# Mutating a minibinder against Immunity protein 53

The target was bacterial Immunity protein 53: MRSIVDWLQDWTKTQIDGDWEHEQGISIGMLDNPGWILRADISNYGDFLKASEPLGRDNDEDWIDFEIRIIAKTYVYIEIFGDINKLNQILHSFKAIIEELEEIEKRGIGILSSQRIKEIIDSVSQSLKKKS

The starting binder was: SIEEKVEMLRELVEDLKELIEEVKQGGDPDYHLARRDDLTSDVNDVYDELEELVAALGAENHADLIAEFEALLKEYANLDMKFSYEYQNLKYSN

Computed backbone of the complex, before any changes:
């Protein structure tokens, strides 16, 4: 079974095209809160996404959220962010979101809704708790 | 004109740069978010208008201007990601 880091490396290789990696590509960084943020240019999946605003949080110690932005029907990016304990969940959530987008792409029709993204993130959280 | 749309987008890029600096200085994050959304709405309008002009005039006759417009859109998208980072830090700072 491949590690999440191996998956991320392989996925990143599929996106490299001479421009994507030079501009935004994918990045993982820290928030001042403290926390983690993953940002990715996912314009290649743009036909299957809608813009969404962050849902917000009530608990500064246990939270994860996301945002989808679409600019001029051309540039699409996702941000997944969470508290300092969420790095593993963020990475696995990104993988699960990409895999669902790839399934929609194979069908050629459909939208990955913000409600479904929330469900994916919650499902990943439950899966990771069972493993620990 | 296509030239006018390129200039409009260039101004919107500069406006977003200024907004990012304002967010770094603090203030009401909901106000900043509304301003970002207004700028993006203007970008989307300018893009739609450019598409109409290119359809009417032909892309080959304006290749340099179209390339500049595409570069400006890319810059705007990169700046929008920077705005989101600064906004998240402002809104949810401890």
């Amino acid at each position: 079974m491949r590690s999440i880091v191996d998956w991320l490396q392989d996925w990143t290789k599929t996106q490299i095209d001479g421009d994507w990696e030079h501009e935004q590509g994918i990045s993982i960084g820290m928030l001042d809160n403290p926390g983690w943020i993953l940002r990715a240019d996912i314009s290649n999946y743009g036909d299957f996404l809608k813009a969404s605003e962050p849902l917000g949080r009530d608990n500064d110690e246990d939270w994860i959220d996301f945002e989808i932005r679409i600019i001029a029907k051309t540039y699409v990016y996702i941000e997944i962010f969470g508290d300092i304990n969420k790095l593993n969940q963020i990475l696995h959530s990104f993988k699960a979101i990409i895999e669902e987008l790839e399934e929609i792409e194979k069908r050629g029709i459909g939208i990955l809704s913000s409600q479904r993204i929330k469900e994916i993130i919650d499902s990943v959280s439950q899966s990771l708790k069972k493993k620990s | 004109s296509i030239e006018e749309k390129v200039e409009m987008l260039r101004e919107l890029v500069e406006d977003l740069k200024e907004l990012i600096e304002e967010v770094k200085q603090g203030g009401d994050p909901d106000y900043h978010l509304a301003r970002r959304d207004d700028l993006t709405s203007d970008v989307n309008d300018v893009y739609d208008e450019l598409e109409e002009l290119v359809a009417a005039l032909g892309a080959e006759n304006h290749a340099d201007l179209i390339a500049e417009f595409e570069a400006l859109l890319k810059e705007y998208a990169n700046l929008d990601m920077k705005f989101s980072y600064e906004y998240q830090n402002l809104k949810y700072s401890n």

Every structure and every effect on binding described here was a computational prediction, and none was measured.

## T40R and Y76W

We begin with binder Thr40, on helix 2, which hydrogen-bonded to target Arg69, and binder Tyr76, on helix 3, which rested against target Ile71. Introducing T40R and Y76W was predicted to lower binding sharply. The binder could no longer be placed reliably, so any explanation is tentative, but an arginine facing another arginine may have been repelled. The starting sequence remained the working design.

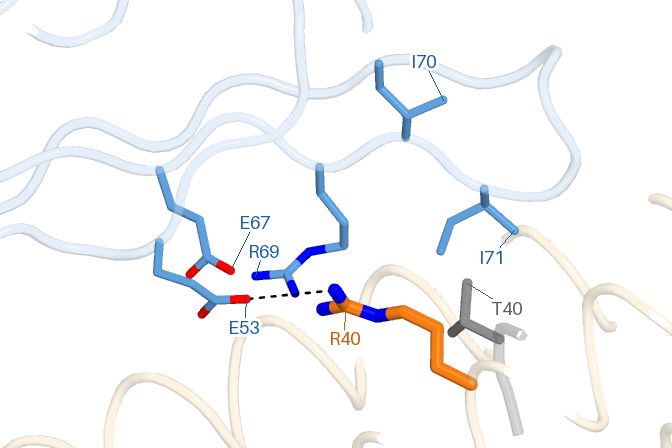
T40R near target Glu67 and Arg69, with the old side chain gray, the new one orange and target residues blue. These views use one predicted model apiece and draw its polar contacts as dashes; the discussion ignores those that don't recur across predictions.

## Y76R and N78A

Along helix 3, Tyr76 touched target Ile71 and Asn78 hydrogen-bonded to target Gln24. The Y76R and N78A form was predicted to grip less tightly and was set aside. Arg76 still reached target Ile71 but brought positive charge near target Arg69, while Ala78 gave up the hydrogen bond. Either cost could have outweighed a new bond between binder Asn94 and target Asp60.

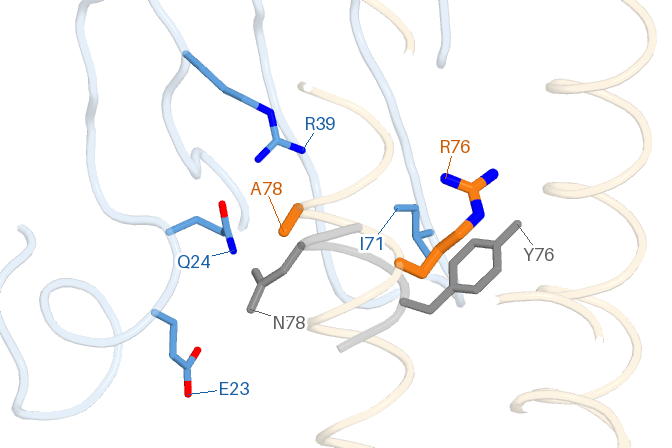
N78A and Y76R with target Glu23, Gln24, Arg39 and Ile71.

## R36M and N44D

On helix 2, Arg36 formed a salt bridge with target Glu67 while lying against target Arg69, and Asn44 hydrogen-bonded to the backbone of target Ala72. With R36M and N44D made, predicted binding was essentially untouched, and neither was kept. Asp44 preserved the backbone bond. Met36 lost the salt bridge, and binder Asp37 and Thr40 let go of target Arg69. Relief from having two arginines side by side may have compensated.

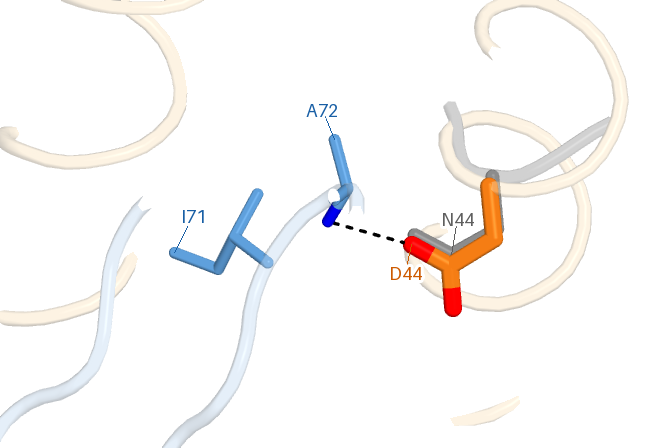
N44D beside target Ile71 and Ala72.

## I66V and A77V

On helix 3, Ile66 had no lasting contact with the target, and Ala77 touched target Tyr75. Versus the working design, the I66V and A77V variant was predicted to be much the stronger binder, and both mutations were carried forward. Val77 nestled among target Ile71, Tyr75 and Tyr77, while Val66 stayed out of contact. Better filling of that hydrophobic patch seemed the likely reason, although neither mutation was tried alone.

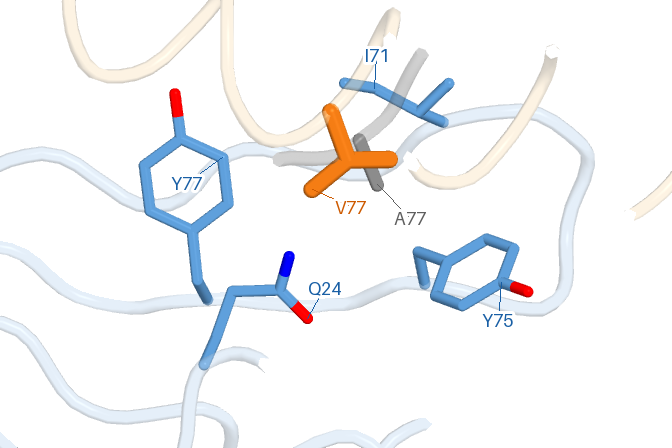
A77V among target Ile71, Tyr75 and Tyr77.

## Y47Q and Y92F

Binder Tyr47 lay across target Ala72 and Lys73. Near the end of helix 3, Tyr92 leaned on target Arg57 and hydrogen-bonded to its backbone. After Y47Q and Y92F, the binder was expected to bind more loosely, so both tyrosines stayed. Gln47 reached only target Ala72, and Phe92 kept its packing but had no hydroxyl for the hydrogen bond. Either loss could have mattered.

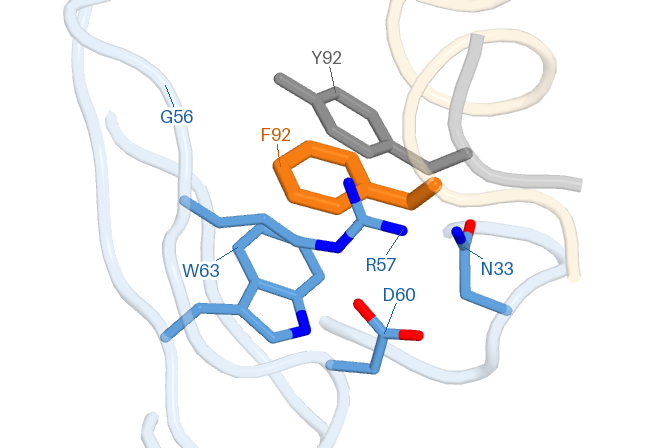
Y92F with target Arg57, Asp60 and Trp63.

## V77L and Q88W

Binder Val77 sat in its hydrophobic patch, and Gln88, farther along helix 3, touched target Phe81. Introducing V77L and Q88W lowered predicted binding, and the pair was dropped. Leu77 kept the patch, and Trp88 added target Pro54, Trp63 and Asp65, though binder Lys74 slipped off target Tyr75. The broader contacts did not explain the decline; perhaps one of the larger side chains fitted awkwardly.

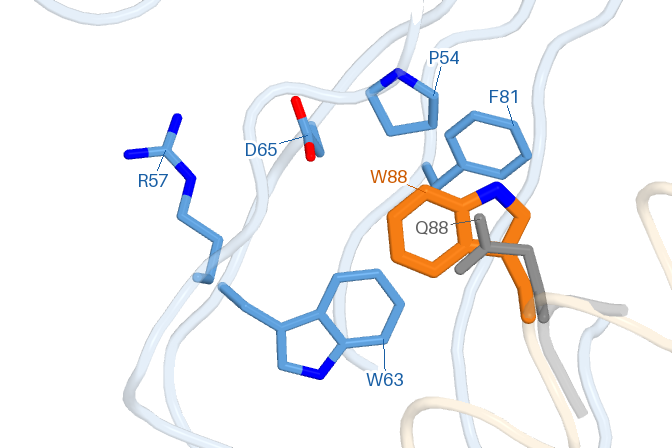
Q88W with target Pro54, Trp63, Asp65 and Phe81.

## K74F and D80Y

Binder Lys74 paired with target Glu23 and touched target Tyr75. In the middle of helix 3, Asp80 made a salt bridge to target Arg69, touched target Ile71 and hydrogen-bonded to target Tyr77. The K74F and D80Y form was predicted to grip far less tightly and was discarded. No dependable arrangement of the complex emerged, but exchanging charged partners for bulky rings plausibly removed important attractions.

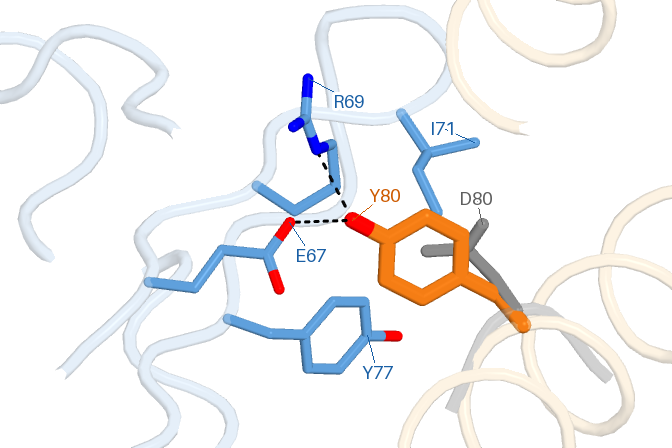
D80Y with target Arg69, Ile71 and Tyr77.

## E51D and E70L

Glu51, on helix 2, formed a salt bridge with target Lys73, and Glu70, on helix 3, hydrogen-bonded to target Tyr75. With E51D and E70L made, binding was predicted to be compromised, so the glutamates stayed. The shorter Asp51 apparently could not reach its partner, and Leu70 had no polar group to offer. Binder Tyr47 also lost touch with target Lys73.

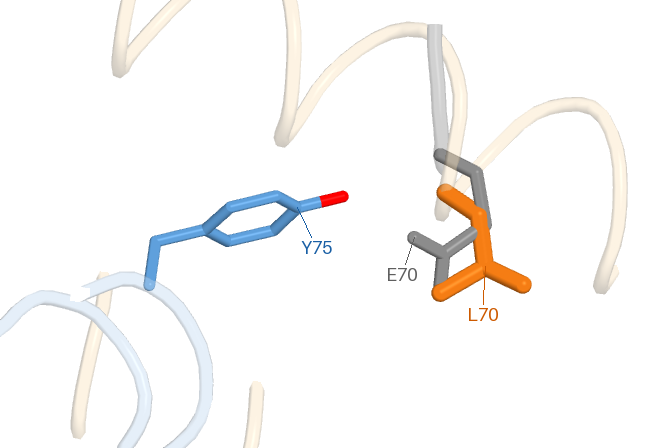
E70L beside target Tyr75.

## Y47L and Q88F

This design returned to binder Tyr47, against target Ala72 and Lys73, and binder Gln88, against target Phe81. Versus the working design, the Y47L and Q88F variant was predicted to bind about equally well and was not adopted. Phe88 spread onto target Pro54 and Asp65, whereas Leu47 lost target Lys73 and some contacts elsewhere fell away. A gain at one site may have cancelled a loss at the other.

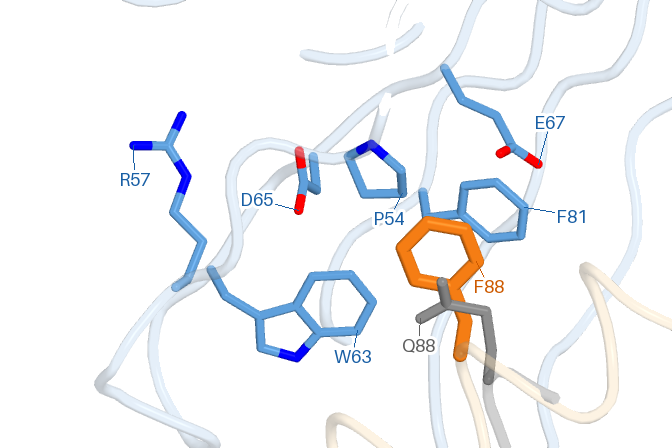
Q88F with target Pro54, Asp65 and Phe81.

## M81H and N89T

On helix 3, Met81 lay against target Gln24, Arg39 and Tyr77, and binder Asn89 hydrogen-bonded to target Asp32. After M81H and N89T, the binder was expected to bind much as before, and the working design stood. His81 made hydrogen bonds to target Gln24 and Arg39, while Thr89 only grazed target Asp32 and Asn33. The polar gains and losses may have balanced.

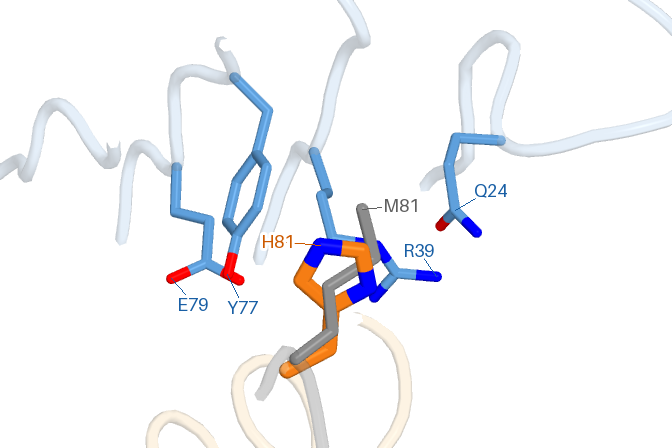
M81H with target Gln24, Arg39 and Tyr77.

## L73H and D80S

Binder Leu73 rested on target Ala72 and Tyr75, while binder Asp80 linked target Arg69, Ile71 and Tyr77. Introducing L73H and D80S was predicted to lower binding greatly, and neither was retained. His73 kept the same neighbours, but Ser80 offered only a hydrogen bond to target Arg69. Losing the carboxylate was a plausible cause, though the more polar histidine could have contributed.

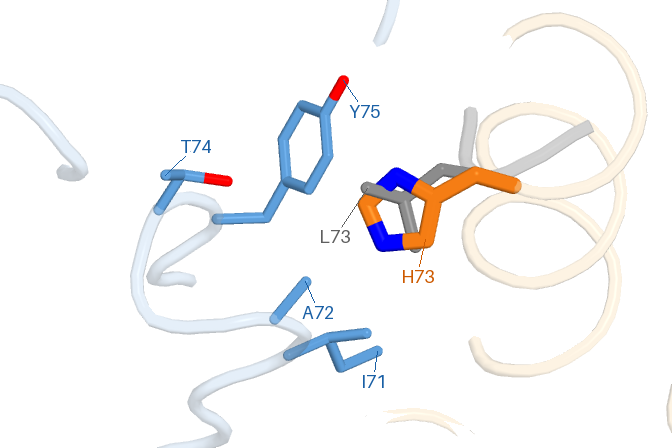
L73H beside target Ala72 and Tyr75.

## R36H and M81V

Binder Arg36 paired with target Glu67, and binder Met81 spanned target Gln24, Arg39 and Tyr77. The R36H and M81V form had a far weaker predicted grip and was dropped. His36 made no lasting contact, binder Asp37 and Thr40 released target Arg69, and Val81 reached only target Arg39. Similar helix 2 losses had been tolerated in the R36M design, so suspicion fell on the short, branched valine.

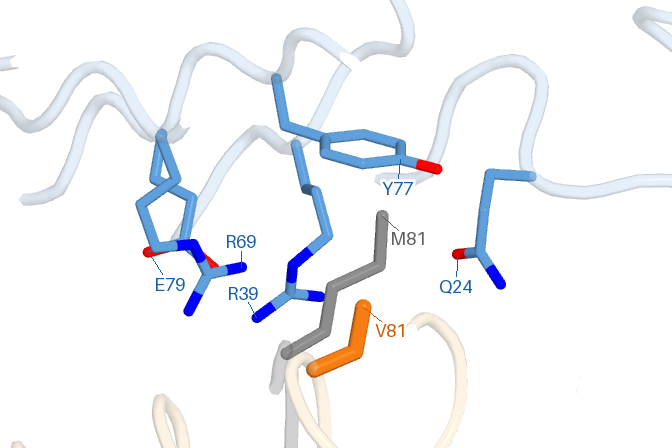
M81V with target Gln24, Arg39 and Tyr77.

## E51D and D80G

Here the binder's Glu51 and Asp80 held salt bridges to target Lys73 and Arg69, respectively. With E51D and D80G made, predicted binding was badly compromised, and the working design was unchanged. Asp51 again fell short, and Gly80 merely brushed target Tyr77. The drop exceeded that of the earlier E51D design, which suggested a large cost for removing Asp80. Glycine also tends to destabilize helices.

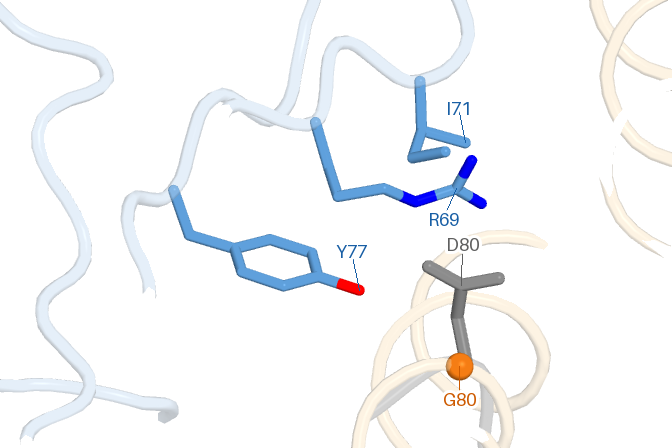
D80G with target Arg69, Ile71 and Tyr77.

## M81K and Q88Y

Binder Met81 lay among target Gln24, Arg39 and Tyr77, and binder Gln88 touched only target Phe81. Versus the working design, the M81K and Q88Y variant was predicted to be the stronger binder, and it became the new working design.

Lys81 kept the packing against target Arg39 and Tyr77 and added a hydrogen bond to target Gln24. Tyr88 contacted target Leu31, Pro54, Trp63, Asp65 and Phe81 and, unlike tryptophan or phenylalanine, hydrogen-bonded to target Glu67. Both side chains combined a nonpolar body with a polar tip, which probably suited these mixed surfaces.

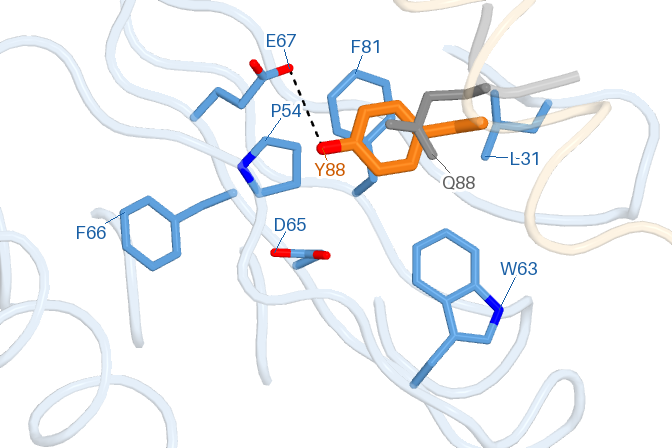
Q88Y with target Leu31, Pro54, Trp63, Glu67 and Phe81.

## N44D and A63P

Binder Asn44 bonded to the backbone of target Ala72, while Ala63, early in helix 3, had no regular partner on the target. After N44D and A63P, the binder was expected to bind as before, and neither was carried forward. Asp44 kept the bond and Pro63 stayed out of contact, although binder Val77 lost target Tyr77. An amide or an acid seemed adequate at position 44.

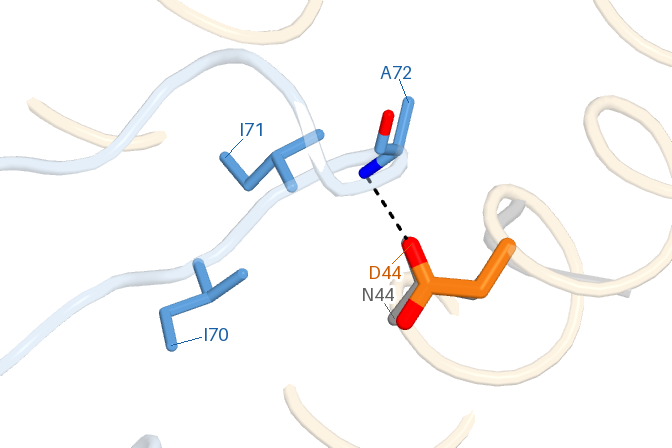
N44D with target Ile70, Ile71 and Ala72.

## K81M and N89Q

Binder Lys81 hydrogen-bonded to target Gln24, and binder Asn89 touched target Leu31 and Asp32, bonding to the latter's backbone. Introducing K81M and N89Q was predicted to lower binding, so the pair was left behind. Gln89 reproduced the asparagine's contacts, whereas Met81 packed without the lysine's hydrogen bonds. That hinted at a contribution from Lys81, without excluding a cost from the longer glutamine.

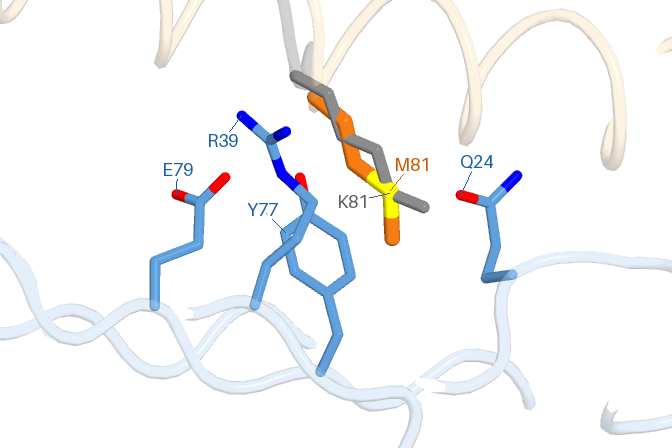
K81M with target Gln24, Arg39 and Tyr77.

## D37S and Y92R

Binder Asp37 paired with target Arg69, close to the like-charged target Glu53. Binder Tyr92 now lay against target Arg57, Asp60 and Trp63 and hydrogen-bonded to target Asp65. The D37S and Y92R form was predicted to grip less tightly and was not kept. Ser37 traded the salt bridge for a hydrogen bond to target Glu53. Arg92 paired with target Asp60, but lost the bond to target Asp65 and put positive charge beside target Arg57. Either trade may have been unfavorable.

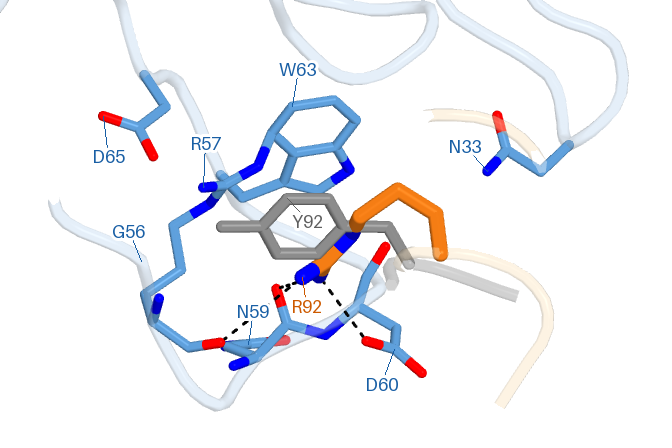
Y92R with target Arg57, Asp60, Trp63 and Asp65.

## R36K and V43L

On helix 2, Arg36 bridged to target Glu67, and Val43 just skimmed target Ile71. With R36K and V43L made, predicted binding was severely compromised, and both were rejected. Lys36 lost the bridge yet stayed near target Arg69, which parted from binder Asp37 and Thr40. Leu43 pressed against target Ile71 and Ala72. Uncompensated repulsion, crowding by leucine, or both may have been responsible.

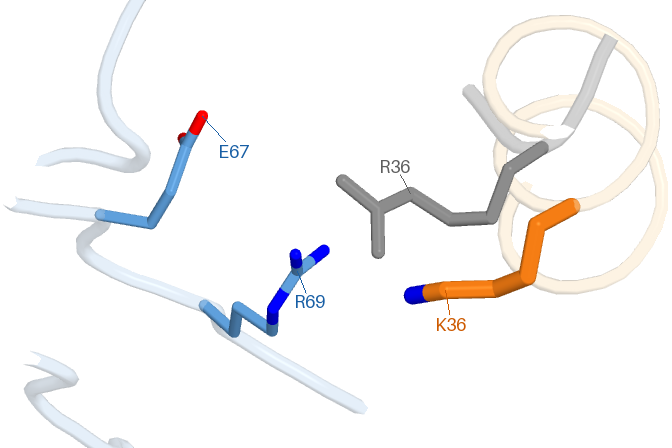
R36K with target Glu67 and Arg69.

## I66V, A77V, M81K and Q88Y together

The best design overall carried these four mutations. Its interface was modelled with confidence, and it was predicted to bind far better than the starting binder.

Its sequence was: SIEEKVEMLRELVEDLKELIEEVKQGGDPDYHLARRDDLTSDVNDVYDELEELVAALGAENHADLVAEFEALLKEYVNLDKKFSYEYYNLKYSN

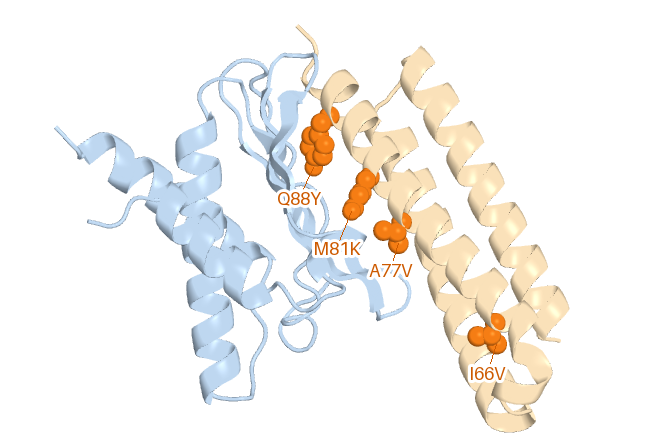
The whole final complex, with the target pale blue, the binder pale orange and the side chains that differ from the start as orange spheres.

So what did this target want? On binder helix 3, the predictions favored a compact hydrophobic valine at 77, against target Ile71, Tyr75 and Tyr77, and an aspartate at 80, facing target Arg69. They favored a long, polar-tipped lysine at 81 and tyrosines at 88 and 92, able both to pack and to hydrogen-bond. On helix 2, they favored keeping Arg36, Asp37 and Thr40 around target Glu67 and Arg69, with a tyrosine at 47 and a full-length glutamate at 51 beside target Lys73.

The predictions disfavored every design that replaced binder Asp80, along with those that added positive charge near target Arg69 or Arg57, shortened binder Glu51, or put valine at 81. Because the mutations always came in pairs, each preference at a single position remained an inference.